Editing a minibinder against the ribonuclease VapC

A lone histidine sits among the many arginines of this site on VapC, a ribonuclease from Mycobacteriaceae. The binder is a helical miniprotein of 65 residues. All structures and binding effects here are computed from models, not measured.

Target sequence: MAGVVVVDTDLVIDFLRGKGPGVPLVRELVASHRLRVTAITAFELRVGADFLARRDDILRLVRSRTFPLDARSALRAGDVAAALRRDGQDIGMADCLQAGICLNFDLPLATRNHEYFQRVDGLRLHEAG

Starting binder: SIISDIRERYKGSSDPKMRAVYRAALERLATASPEEARRIYREVMEEVGKLEMKDDELLLRSVGQ

Structure prediction before any mutation:
Amino acid sequence: MAGVVVVDTDLVIDFLRGKGPGVPLVRELVASHRLRVTAITAFELRVGADFLARRDDILRLVRSRTFPLDARSALRAGDVAAALRRDGQDIGMADCLQAGICLNFDLPLATRNHEYFQRVDGLRLHEAG
Amino acid sequence: SIISDIRERYKGSSDPKMRAVYRAALERLATASPEEARRIYREVMEEVGKLEMKDDELLLRSVGQ
Repeated sequence: MAGVVVVDTDLVIDFLRGKGPGVPLVRELVASHRLRVTAITAFELRVGADFLARRDDILRLVRSRTFPLDARSALRAGDVAAALRRDGQDIGMADCLQAGICLNFDLPLATRNHEYFQRVDGLRLHEAG
Repeated sequence: SIISDIRERYKGSSDPKMRAVYRAALERLATASPEEARRIYREVMEEVGKLEMKDDELLLRSVGQ
């Protein structure tokens, strides 16, 4: 049984623009009603270059499928950041926050940055093929 | 919090089926442990996805070939 998938911001942008390597995966997840995003992606879309031109699509995408950055997710993201810093393998704050939300809600993440996110213990990475 | 997020979604929704999902979730959350609350939230978001067919249809049509 196929579950929901959190999709990283750059893949969502590919989908919204209709071009780039993320288009096939994200279109499939939208068509099967499995696409989810996080508050991090919602923020990035709101401040990004596509908001003015794609307002309706962005609002439609984020309004009922966004997982929150709540206190537990943020603390879990801090655990990720601390562990990776201890090992010399930092992946940046936004990526740690994405991972923390996915871990807190036990969700798989689709991303092009497999090398960075595979460093995160317990995070499931969604395979596009 | 998870409870306040779902309460806001309930207030912002005009779809009777979505409102019913959110209302049922709030009842379950009233007695849920933190672990149960995270599981309930994930389940709510999956159920809402099944009801979002119109939004997904519009997204697919709007994002051109």

Each design is made from, and compared with, the best so far, called the template. Edited residues are the binder's, and the partners they contact are the target's.

1. Tyr41Val and Leu58Phe both fall in helix 3, where Tyr41 rests against target Phe67, Pro68 and Phe105, and Leu58 against Arg60. The variant's engagement with the target likely remains steady, so the template stays. Valine still reaches both phenylalanines and Phe58 still meets Arg60, suggesting some latitude in size.

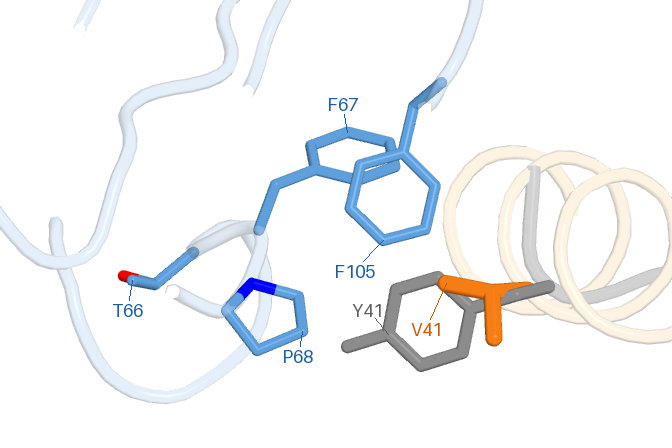
Tyr41Val near target Phe67, Pro68 and Phe105, with the old side chain gray, the new one orange and target residues blue. Throughout, dashed lines are the polar contacts of just the one model drawn; only those that persist from model to model count as bonds in the text.

2. Ser62Lys replaces a helix 3 serine that hydrogen-bonds to target Asp57. The modelled complex appears as stable as the template, which is kept. Lysine loses that bond and sits near the like-charged Arg60, so this position probably contributes little.

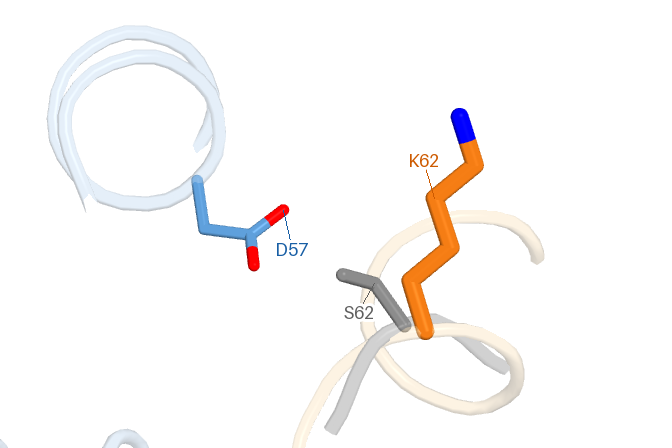
Ser62Lys with target Asp57.

3. Arg42Val and Asp56His change helix 3. Arg42 bonds to the backbone of target Phe105 and touches Leu107; Asp56 contacts Val30, hydrogen-bonds to His33 and forms a salt bridge with Arg65. The binder likely ranks alongside the template, and neither edit is kept. Val42 meets Phe67, Phe105 and Leu107, while His56 hydrogen-bonds to His33 and Arg65, perhaps standing in for the aspartate.

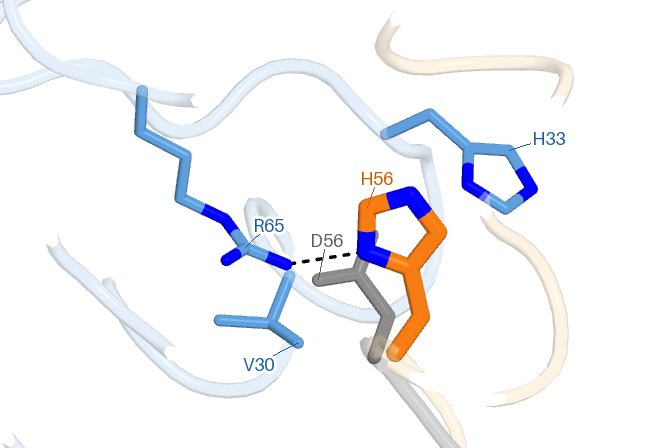
Asp56His with target Val30, His33 and Arg65.

4. Met53Ser and Val63Ala shrink a helix 3 residue lying against target His33 and a tail residue touching Phe15 and Leu16. Engagement likely intensifies, and this becomes the template. Ser53 only grazes His33 and Ala63 keeps Phe15, while the backbones of binder Leu60, Gly64 and Gln65 gain hydrogen bonds to target Arg27, Leu16 and Arg54, respectively. Less bulk may let the tail settle closer, though either edit could be responsible.

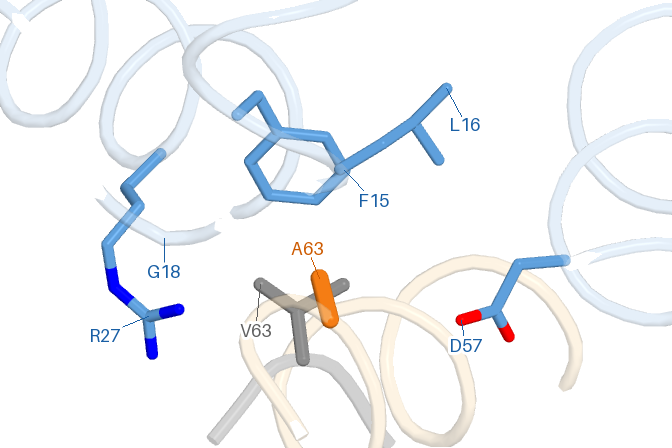
Val63Ala with target Phe15, Leu16 and Arg27.

5. Arg9Tyr and Gly49Tyr add two rings. Arg9, in helix 1, bonds to the backbone of target Arg63 and Thr66; Gly49, in helix 3, hardly reaches His33 and Arg36. The modelled complex appears less stable than the template, so both are dropped. Tyr9 meets Met1 and Tyr49 meets His33, but the binder shifts and its Ile2 leaves target Phe105. The added bulk may not fit the earlier pose.

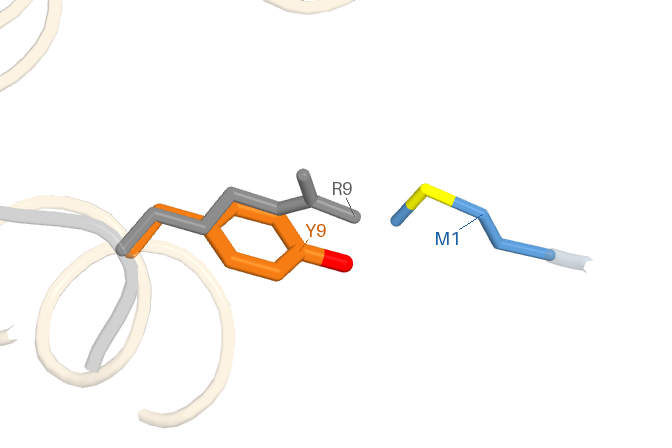
Arg9Tyr with target Met1, the old binder overlaid on the new pose.

6. Arg9Lys alone swaps that same backbone-bonding arginine for another positive residue. The binder likely ranks above the template and replaces it. Lysine keeps the bond to target Thr66 and touches Ser64, while binder Asp5 reaches Pro68 and binder Glu52 pairs with Arg36. The slimmer side chain may allow a closer fit.

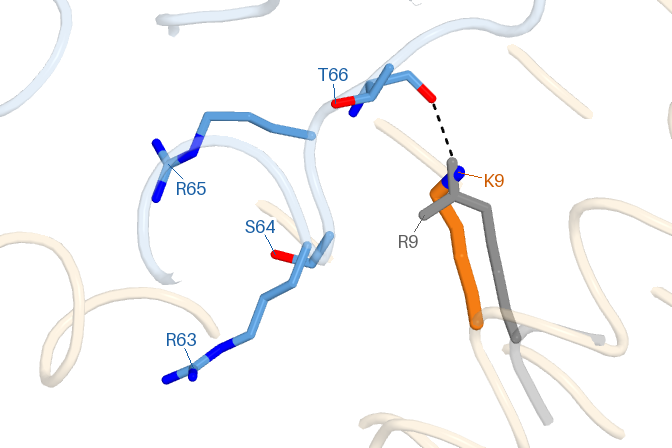
Arg9Lys with target Arg63, Ser64, Arg65 and Thr66.

7. Asp55Tyr and Leu59Gln alter helix 3, where Asp55 forms salt bridges with target Arg60 and Arg63, and Leu59 nestles among Phe15, Asp57, Arg60 and Leu61. Engagement likely fades sharply, and the template stands. The model cannot place this binder reliably, so new contacts are unknown. Removing a charge partner while making a hydrophobic anchor polar is plausibly too much.

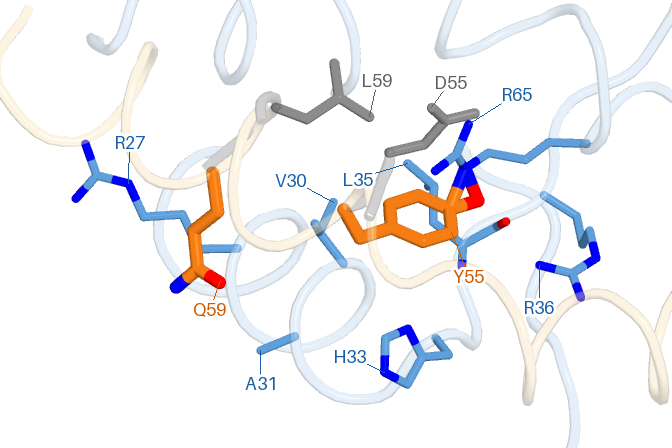
Leu59Gln and Asp55Tyr with target Val30, His33, Arg36 and Arg65.

8. Leu58Met and Leu60Arg replace helix 3 leucines, the first against target Arg60, the second against Arg27, Val30 and Ala31. The modelled complex appears less stable than the template and is set aside. Met58 keeps its contact, but the new arginine loses Arg27, and binder Asp55 loses its bridge to target Arg60. Positive charge may suit this arginine-rich face poorly, though the edits are not separated.

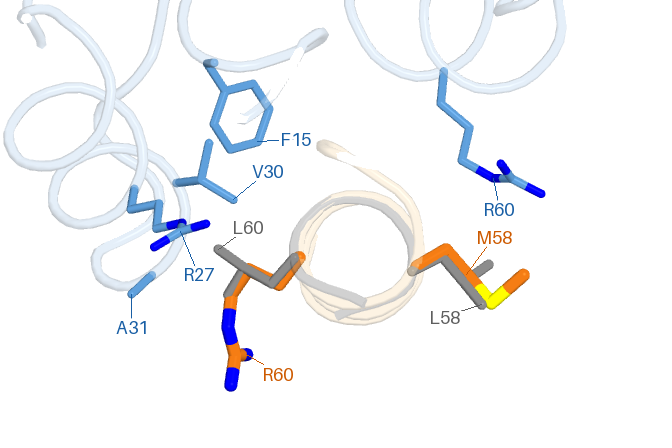
Leu60Arg and Leu58Met with target Arg27, Val30, Ala31 and Arg60.

9. Arg38His and Leu59Tyr are both in helix 3. Arg38 contacts target Asn104 near the like-charged Arg72, and Leu59 occupies the hollow by Phe15 and Leu61. The binder likely ranks below the template, which stays. His38 hydrogen-bonds to Asp70, Arg72 and Asn104, but Tyr59 loses Arg60 and Leu61, and binder Asp55 loses its salt bridges. Tyrosine may be too large for the hollow.

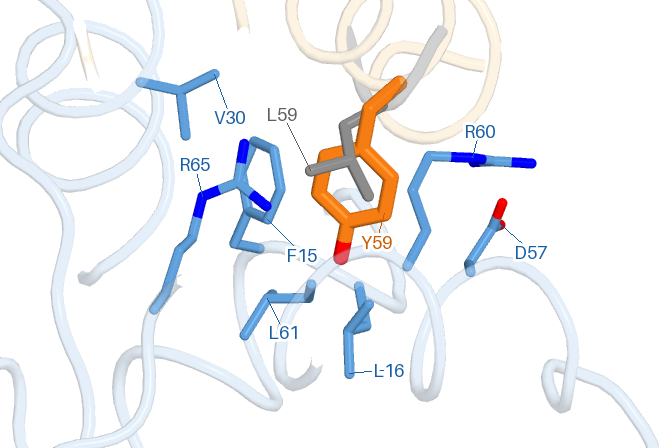
Leu59Tyr with target Phe15, Asp57, Arg60 and Leu61.

10. Ala63Leu enlarges the tail residue touching target Phe15. Engagement likely fades, so alanine stays. Leucine additionally reaches Gly18 and Arg27, but the binder's backbone bonds to Arg27 and Leu16 disappear. Both arrived with design 4, supporting the idea that a small residue lets the backbone approach.

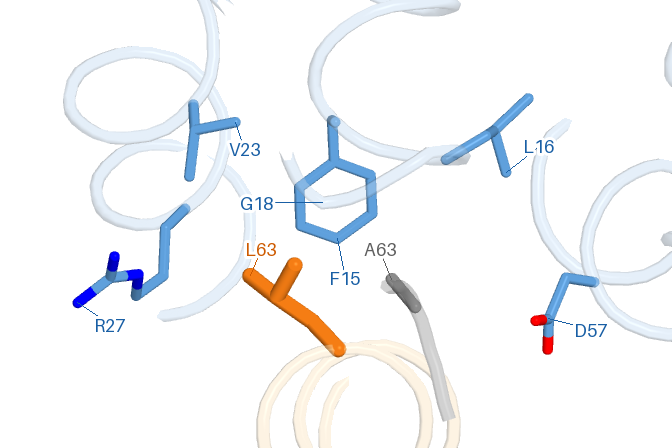
Ala63Leu with target Phe15, Leu16, Gly18 and Arg27.

11. Glu46Leu and Asp56His remove two helix 3 acids. Glu46 only skims target Val4 and Arg36, whereas Asp56 engages Val30, His33 and Arg65. The modelled complex appears less stable than the template, and neither is kept. Leu46 makes little contact. His56 touches Val30, Ala31 and His33 without the hydrogen bonds it made in design 3, which may explain the difference, as might the lost charge at 46.

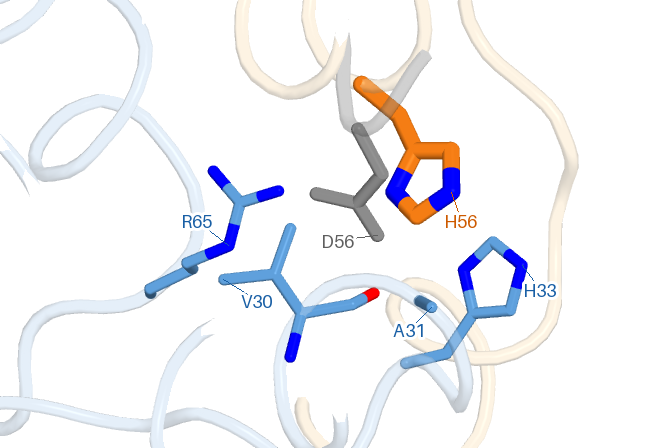
Asp56His with target Val30, Ala31, His33 and Arg65.

12. Glu52Phe replaces a helix 3 glutamate that bridges to target Arg36 and Arg65 and hydrogen-bonds to Ser64. The binder likely ranks far above the template and takes its place. The ring lies against His33, Arg36, Ser64 and Arg65. Arginine offers a flat face and a hydrocarbon stem as well as charge, and covering these probably pays more than salt bridges that compete with water.

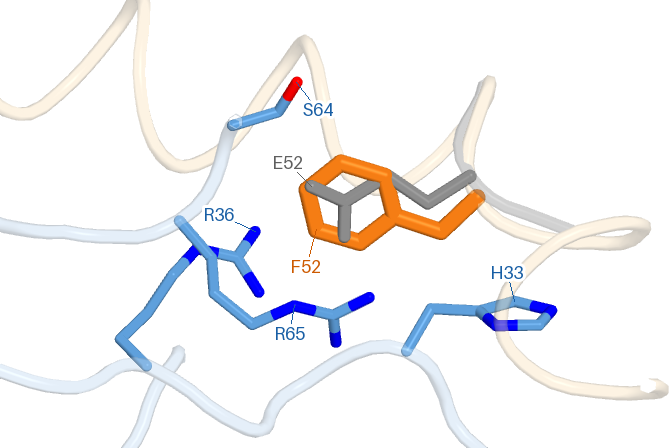
Glu52Phe with target His33, Arg36, Ser64 and Arg65.

13. Arg38Tyr and Phe52Tyr change the residue beside target Asn104 and Arg72, and the ring just introduced against Arg36 and Arg65. Engagement likely remains steady, leaving the template unchanged. Tyr38 hydrogen-bonds to Asp70 and touches Arg72 and Phe105. Tyr52 keeps the ring's contacts and bonds to the Ser64 backbone, suggesting that the ring matters more than the hydroxyl.

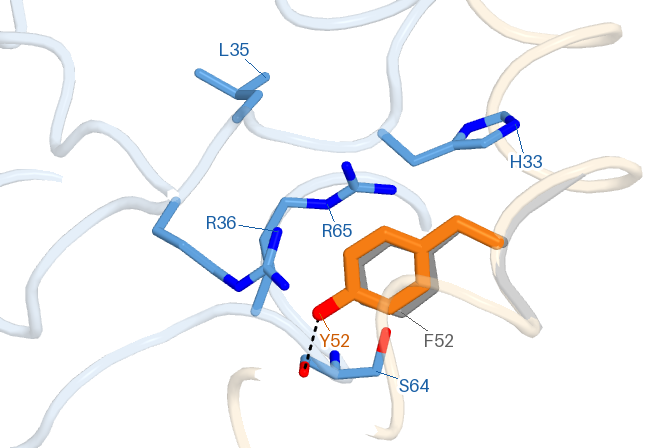
Phe52Tyr with target His33, Arg36, Ser64 and Arg65.

14. Arg42Lys and Gln65Trp alter a helix 3 residue bonded to the backbone of target Phe105 and the last residue, whose backbone bonds to Arg54. The modelled complex appears less stable than the template and is discarded. Lys42 preserves its contacts, but Trp65 only brushes Arg54, and binder Asp55 loses its bridge to Arg60. A disturbed tail is a possible cause.

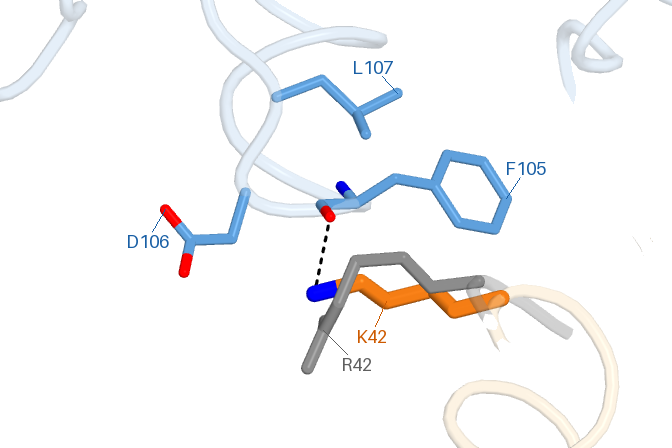
Arg42Lys with target Phe105, Asp106 and Leu107.

15. Asp5Asn and Lys9Leu remove two charges from helix 1, where Asp5 touches target Pro68 and Lys9 bonds to the Thr66 backbone. The binder likely ranks above the template, and both edits carry forward. Asn5 hydrogen-bonds to Arg72 and Asn104 and touches Phe105, while Leu9 settles against Phe67 and Phe105. The pair seems to match an aromatic patch with a polar rim, but the credit cannot be divided.

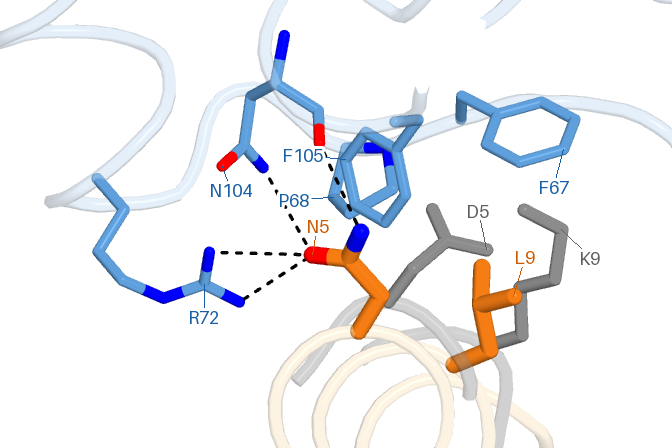
Asp5Asn and Lys9Leu with target Phe67, Arg72, Asn104 and Phe105, the old binder overlaid on the new pose.

16. Ser4Glu changes a helix 1 residue whose backbone bonds to target Arg72. Engagement likely remains steady, so serine stays. Glutamate forms a salt bridge with Arg72, perhaps merely trading one polar contact for another.

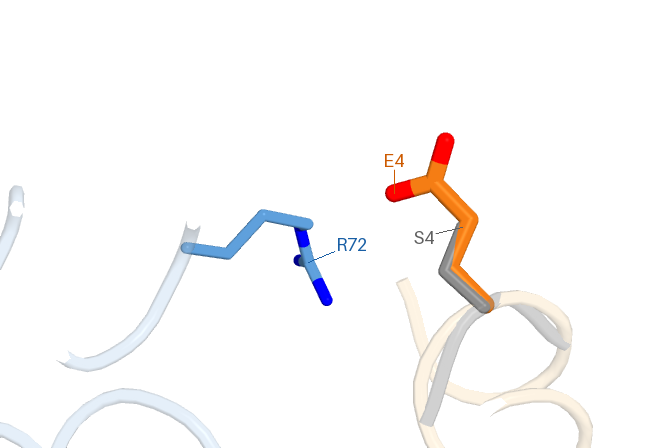
Ser4Glu with target Arg72.

17. Leu59Ile reshapes the helix 3 residue among target Phe15, Asp57, Arg60 and Leu61. The modelled complex appears as stable as the template, which is retained. Isoleucine keeps all but Asp57, so similar size and hydrophobicity seem sufficient.

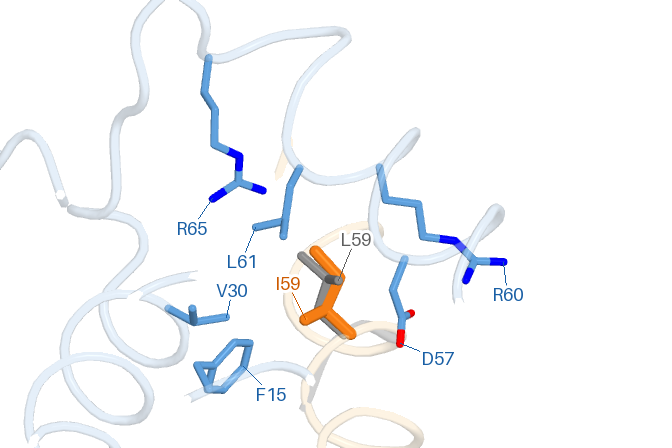
Leu59Ile with target Phe15, Asp57, Arg60 and Leu61.

18. Asp56Ile replaces the helix 3 aspartate that touches target Val30 and bonds to His33 and Arg65. The binder likely ranks far below the template, and the edit is rejected. Isoleucine touches Val30 and His33 but cannot make the polar bonds, and binder Phe52 and Leu59 lose Arg36 and Phe15, respectively. Together with the histidine variants, this suggests that those bonds help seat the helix.

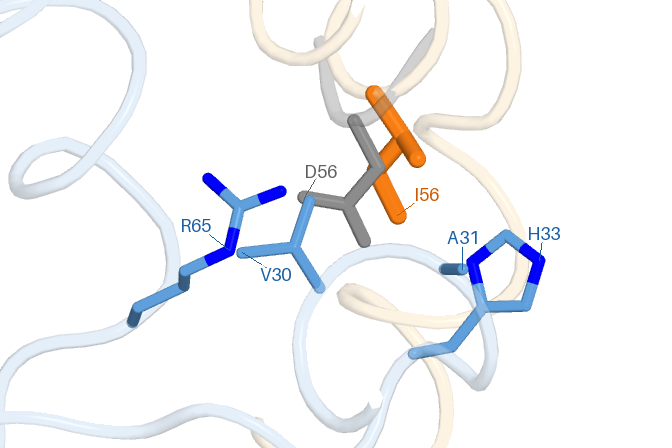
Asp56Ile with target Val30, His33 and Arg65.

The best overall is design 15, carrying Asp5Asn, Arg9Leu, Glu52Phe, Met53Ser and Val63Ala. It is predicted to bind far better than the start, with a confidently modelled interface.

Final binder: SIISNIRELYKGSSDPKMRAVYRAALERLATASPEEARRIYREVMEEVGKLFSKDDELLLRSAGQ

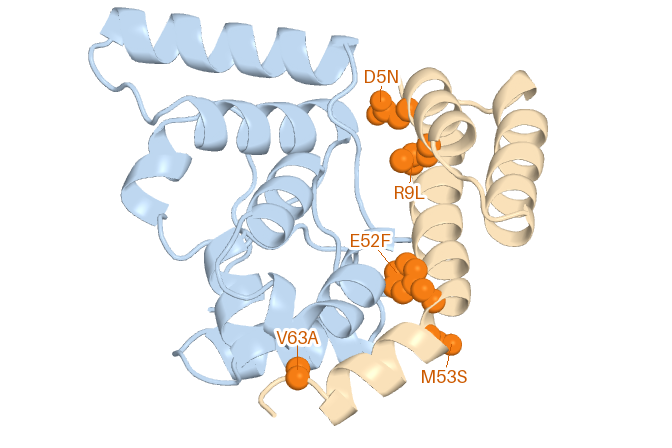
The final complex, target pale blue and binder pale orange, with side chains that differ from the start as orange spheres.

For this target, the predictions favor an aromatic ring at binder position 52, against target Arg36 and Arg65, and aspartate at 56, bonding to His33 and Arg65. They favor leucine or isoleucine at 59 and a small residue at 63, both beside target Phe15. Edits made in pairs give weaker support for Asp55 facing target Arg60 and Arg63, Leu60 beside Val30 and Ala31, and Asn5 with Leu9 around Phe105.

The changes to avoid, by these predictions, are a purely hydrophobic residue at 56, bulk at 63, and probably glutamine or tyrosine at 59 and arginine at 60. The target's arginines do not all call for acids: the modelled interface gains most when an acid gives way to a ring at 52, yet suffers badly when isoleucine replaces the acid one helical turn away.